# Fitting a nanobody to a DUF6673 protein

The surface this nanobody covers is mostly helical, with aromatic side chains and methionines, a few acidic residues and an adjoining loop. It belongs to a DUF6673 domain-containing protein from Eubacteriales.

Target: MLKIREYEFDFDISAPGDLEKYLHSCEVMAEKEKLAPKMPTDVQDPQYMQDYYKWLSAYCKILTDWIDDVLGDGACNKLLGPKTSLSGLMNVYDDISEAATAQGNAIGQHIRKYMPNRATRRKVKVQK

Starting nanobody: EVQLVESGGGLVQAGGSLRLSCVASGIDIRNHALAWYRQPPGNERDWVATIFSRITQYADSVKGRFTVSRDNAKNTLYLQMNSLEPEDTATYYCWDMFTFIWGQGTLVTVSS

Numbering runs sequentially along each chain, not by an antibody scheme. Every structure and binding effect here is computed, not measured. Replacements are made in the parent, the best nanobody so far, which stays until a variant outranks it.

## R30->N + I55->R + M97->F

Is this variant predicted to bind worse than the parent?

Result: Yes, far worse. In the parent, M97 of CDR3 lies against target M39, Y52 and W55, I55 meets target Y59, and R30 only grazes the surface. The variant has no reliable placement, and no single replacement can be blamed.

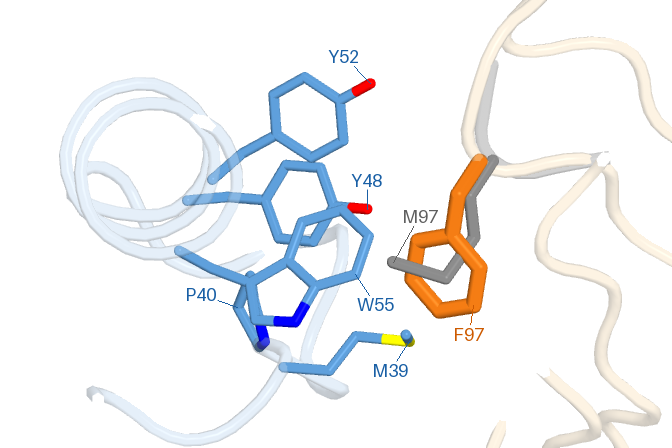
M97->F beside target M39, Y52 and W55, with the old side chain gray, the new orange and target residues blue. Dashes in these pictures mark polar contacts in a single prediction; only those that persist from model to model count as bonds in the text.

## N31->R + I55->L + F98->R

Would these replacements be expected to raise or lower binding?

Result: Lower it sharply, most likely. The parent's N31 touches target N91, while F98 nestles among target W55, L86, S87 and M90. No dependable complex emerges. Charge in that oily patch is a plausible cause, though not isolated.

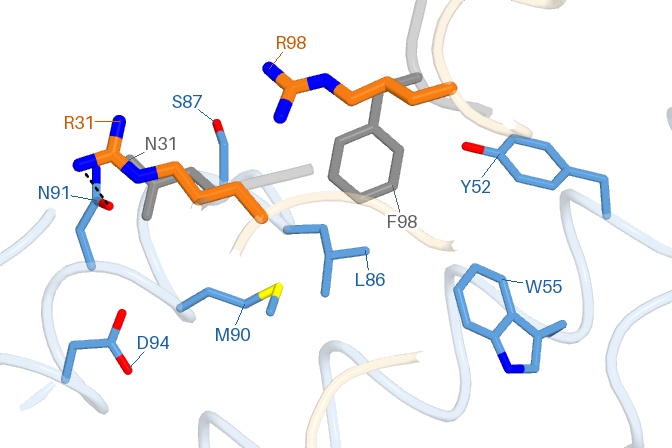
N31->R + F98->R near target W55, L86, M90 and N91.

## I55->L + F100->Y

Judge this variant: does predicted binding drop?

Result: Yes, it drops. L55 keeps target Y59 and adds E33. Y100 gives up phenylalanine's contacts with target M49 and Y52, merely brushing Y48, and binder M97 loses its backbone hydrogen bond to target Y52. Suspicion falls on the CDR3 change.

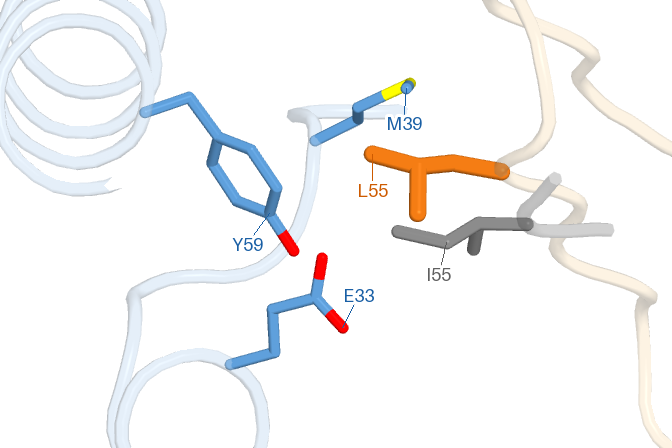
I55->L beside target E33, M39 and Y59.

## R30->T + N31->F + T50->N

Is modelled binding worse than the parent's?

Result: No, it's better, and this becomes the parent. In CDR1, F31 extends asparagine's contact with target N91 to M90 and D94, while T30 makes no lasting contact. N50 keeps target M39. The broader ring may outweigh contacts lost elsewhere, but the three replacements share the credit.

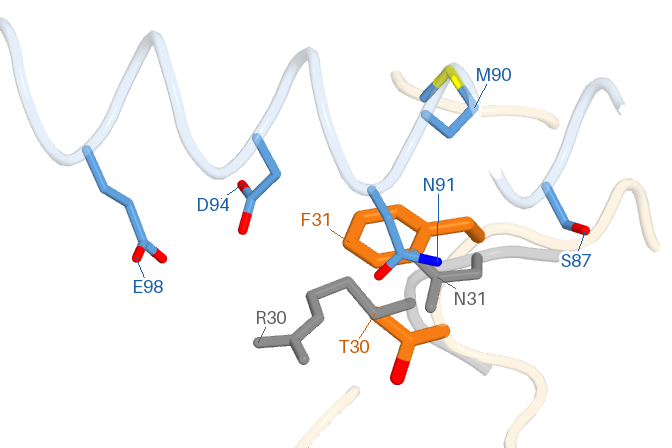
N31->F + R30->T near target M90, N91, D94 and E98.

## F52->V + S53->G + R54->Y

Should we expect these CDR2 replacements to raise or lower binding?

Result: Lower it greatly, most likely. The parent's F52 sits among target M39, W55, Y59, L86 and M90, and R54 forms a salt bridge with target E33. Removing both that ring and that charge may explain why the variant cannot be placed with confidence.

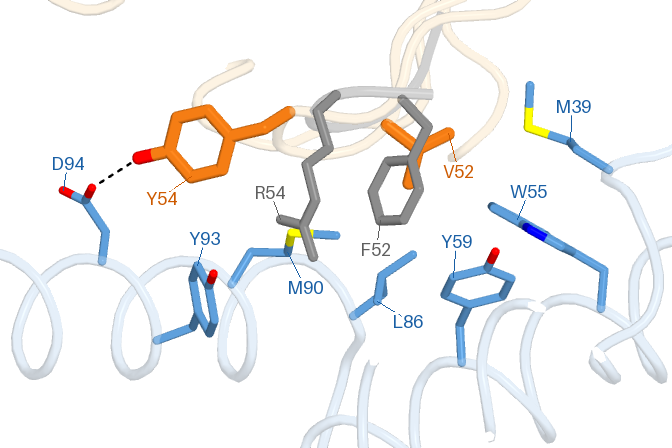
F52->V + R54->Y near target W55, Y59, M90 and Y93.

## F52->R

Does computed binding drop with this replacement?

Result: Yes, steeply. No trustworthy arrangement remains. The hydrophobic cluster around F52 probably cannot repay the cost of taking a charged arginine out of water.

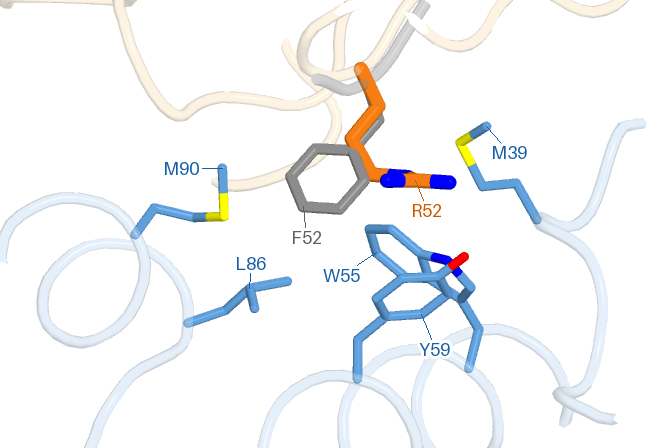
F52->R, overlaid on the parent's pose, among target M39, W55, Y59, L86 and M90.

## F100->I

Is this variant predicted to be the weaker binder?

Result: Yes, weaker. Isoleucine fails to hold the ring's contacts with target M49 and Y52, and binder M97 again loses its backbone hydrogen bond. Hydrophobicity alone seems insufficient without phenylalanine's reach and shape.

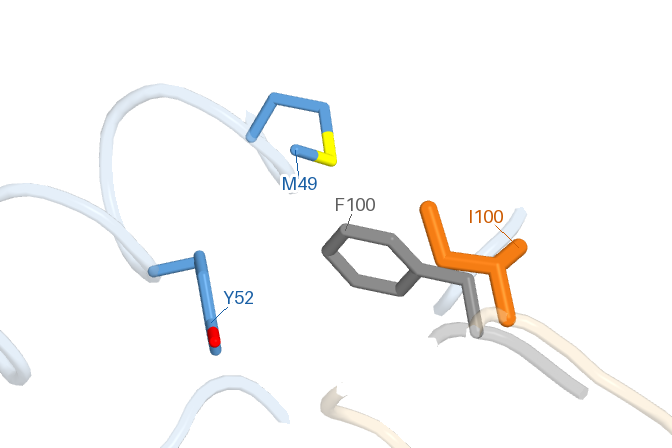
F100->I beside target M49 and Y52.

## S53->Y

Would tyrosine here be expected to raise or lower binding?

Result: Raise it, most likely, so it is carried forward. Serine only skims target M90, whereas tyrosine rests against M90 and Y93 and hydrogen-bonds to the latter. A ring with a polar tip appears to suit this spot.

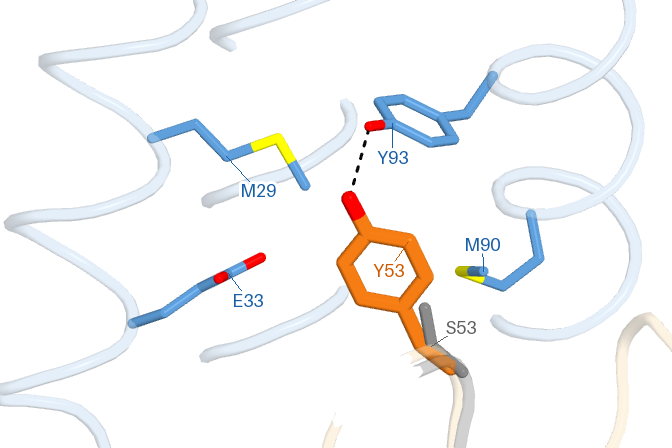
S53->Y beside target M29, E33, M90 and Y93.

## F31->G + N50->T + Y53->S

Judge this combination: does modelled binding drop?

Result: Yes, a long way. Glycine surrenders nearly all of F31's contact with target S87, M90, N91 and D94. Serine lets go of target M90 and Y93, and threonine lacks N50's hydrogen bond to the backbone of target P40. Any of these losses could contribute.

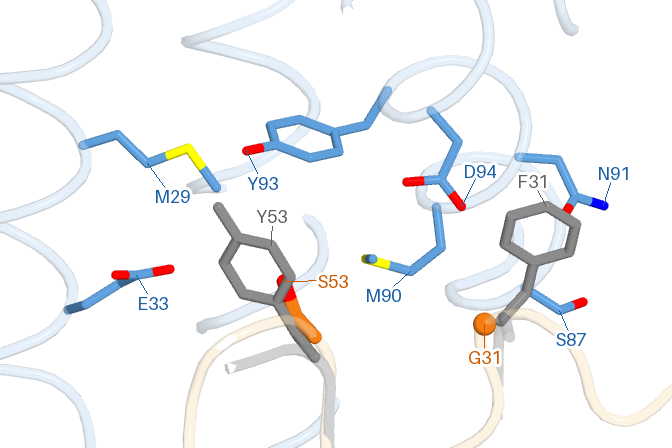
F31->G + Y53->S near target S87, M90, N91, Y93 and D94.

## T30->R + F98->L

Is this pair worse for predicted binding?

Result: No, it's better, and both enter the parent. R30 forms a salt bridge with target D94 where threonine had no stable partner. L98 preserves the ring's contacts with target W55, L86 and S87. The charge pair may explain the gain, but neither replacement is tested alone.

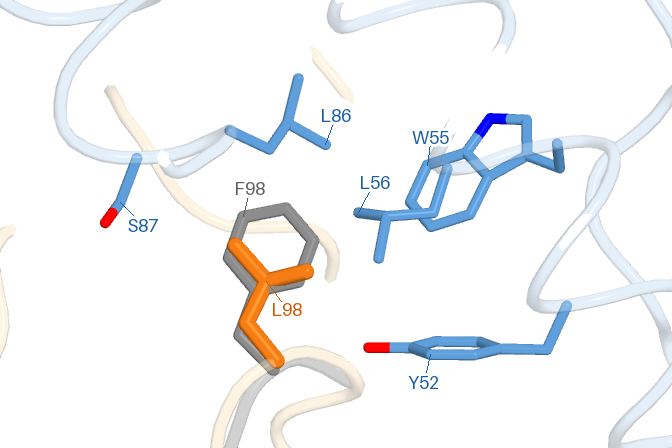
F98->L beside target W55, L86 and S87.

## F31->K

Would lysine be expected to raise or lower binding?

Result: Lower it markedly, most likely. Lysine keeps target S87, M90 and N91 and even forms a salt bridge with D94, while binder L98 loses target S87. These contacts hardly explain so large a fall; partly burying a charge may be costly.

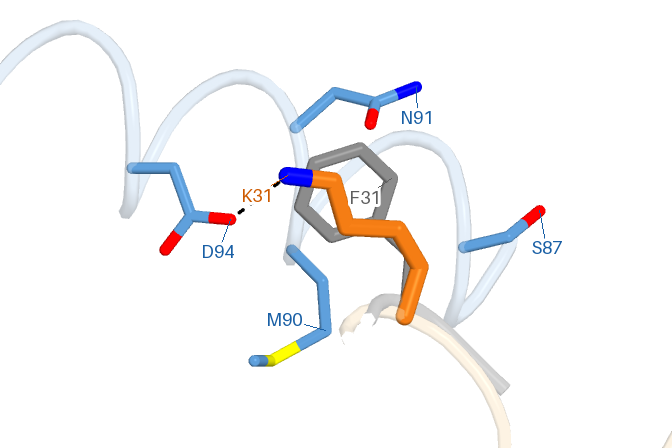
F31->K beside target S87, M90, N91 and D94.

## A33->M + Q57->W

Does predicted binding drop with these larger side chains?

Result: Yes, heavily. In the parent, A33 touches target W55, and Q57 lies against target M39 and hydrogen-bonds to its backbone. The variant finds no convincing fit, perhaps through crowding at either site.

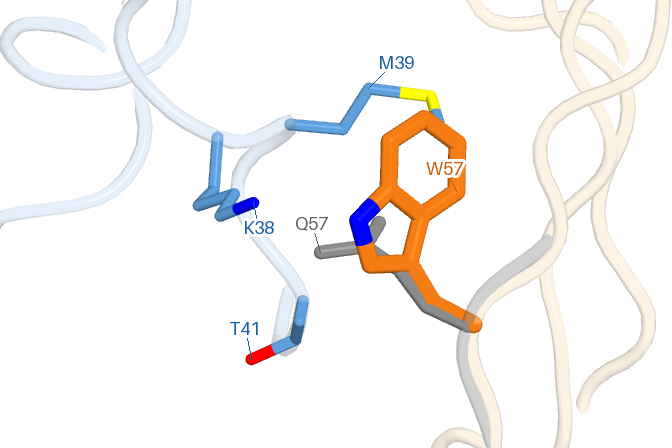
Q57->W, overlaid on the parent's pose, near target K38, M39 and T41.

## F31->L + F52->S + Y53->M

Is this variant computed to bind worse?

Result: Yes, much worse. All three of the parent's rings gather around target M90, and without them the nanobody's position is uncertain. Lost aromatic packing is the likely reason, though the individual shares are unknown.

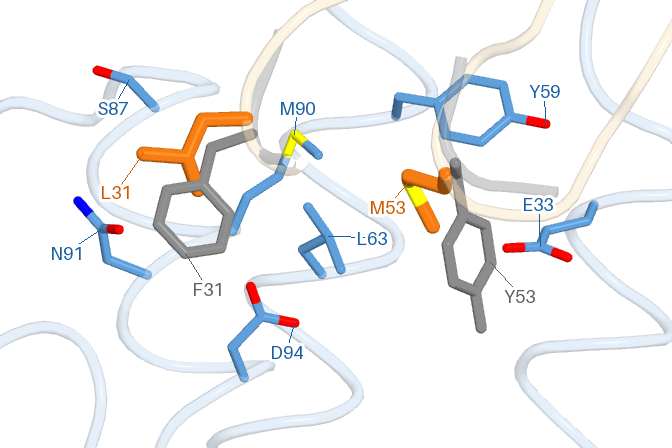
Y53->M + F31->L near target Y59, S87, M90 and N91.

## F100->Y

Should an added hydroxyl raise or lower predicted binding?

Result: Lower it severely, most likely. The ring keeps target M49 but trades Y52 for Y48. Despite some new contacts, binder M97 loses its backbone hydrogen bond, and R30 and F31 both lose target D94. Such distant losses suggest that the whole nanobody shifts.

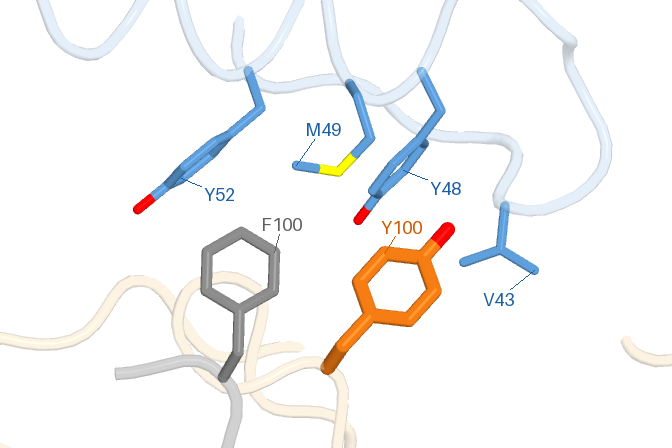
F100->Y beside target V43, Y48, M49 and Y52.

## F31->N

Judge this return to the starting residue: does modelled binding drop?

Result: Yes, it drops. Asparagine retains target S87, M90 and N91 but loses D94. As with lysine, a polar side chain seems a poor substitute for the broad nonpolar ring.

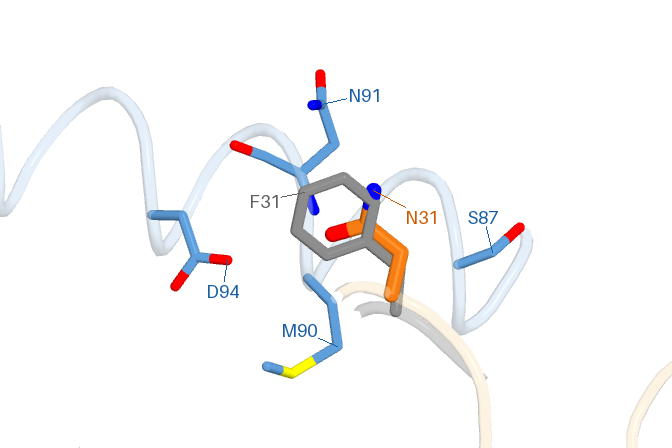
F31->N beside target S87, M90, N91 and D94.

## R54->H

Is this variant predicted to bind worse than the parent?

Result: No, they're comparable, and the parent keeps arginine. The salt bridge to target E33 becomes a hydrogen bond, suggesting that a polar partner suffices.

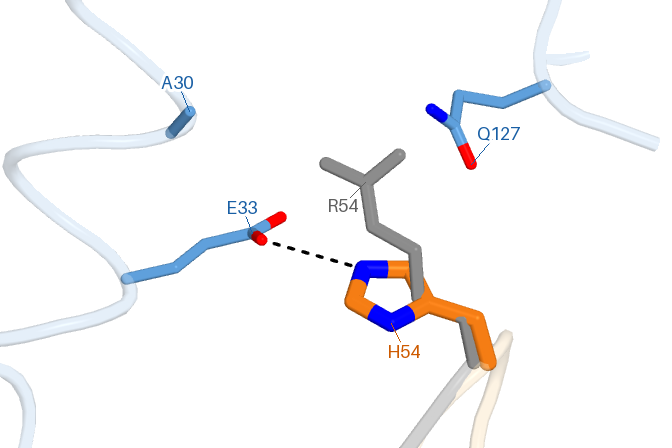
R54->H near target A30, E33 and Q127.

## What this target wants

The best design carries N31->F + T50->N + S53->Y + F98->L and is predicted to bind far better than the start, with a confidently modelled interface.

Final nanobody: EVQLVESGGGLVQAGGSLRLSCVASGIDIRFHALAWYRQPPGNERDWVANIFYRITQYADSVKGRFTVSRDNAKNTLYLQMNSLEPEDTATYYCWDMLTFIWGQGTLVTVSS

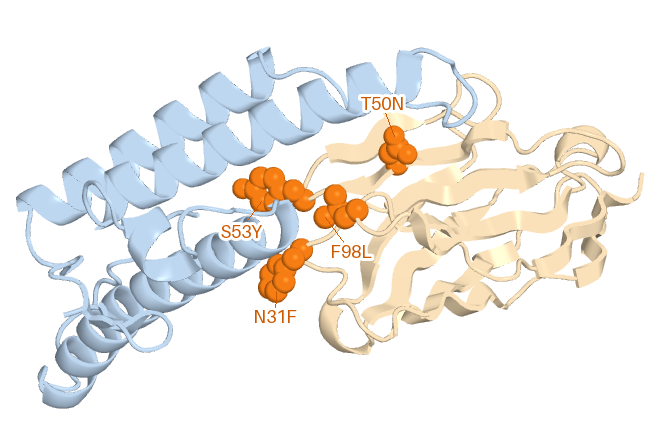
The final complex, target pale blue and binder pale orange, with side chains that differ from the start as orange spheres.

The predictions favor aromatic binder residues around target M90: F52 in the hydrophobic cluster, F31 along the helix, and Y53 bonding to target Y93. In CDR3, they favor F100 against target M49 and Y52, an intact backbone hydrogen bond from M97, and a hydrophobic residue such as leucine at 98.

Polar contacts complete the favored interface. Binder R30 pairs with target D94, arginine or histidine at 54 meets target E33, and binder Y37, N50 and Q57 bond to the target loop's backbone.

The predictions argue against positive charge at binder positions 31 and 52, asparagine at 31, and tyrosine or isoleucine at 100. Charge at 98 and extra bulk at 33 or 57 also look risky, though that evidence comes only from combined replacements.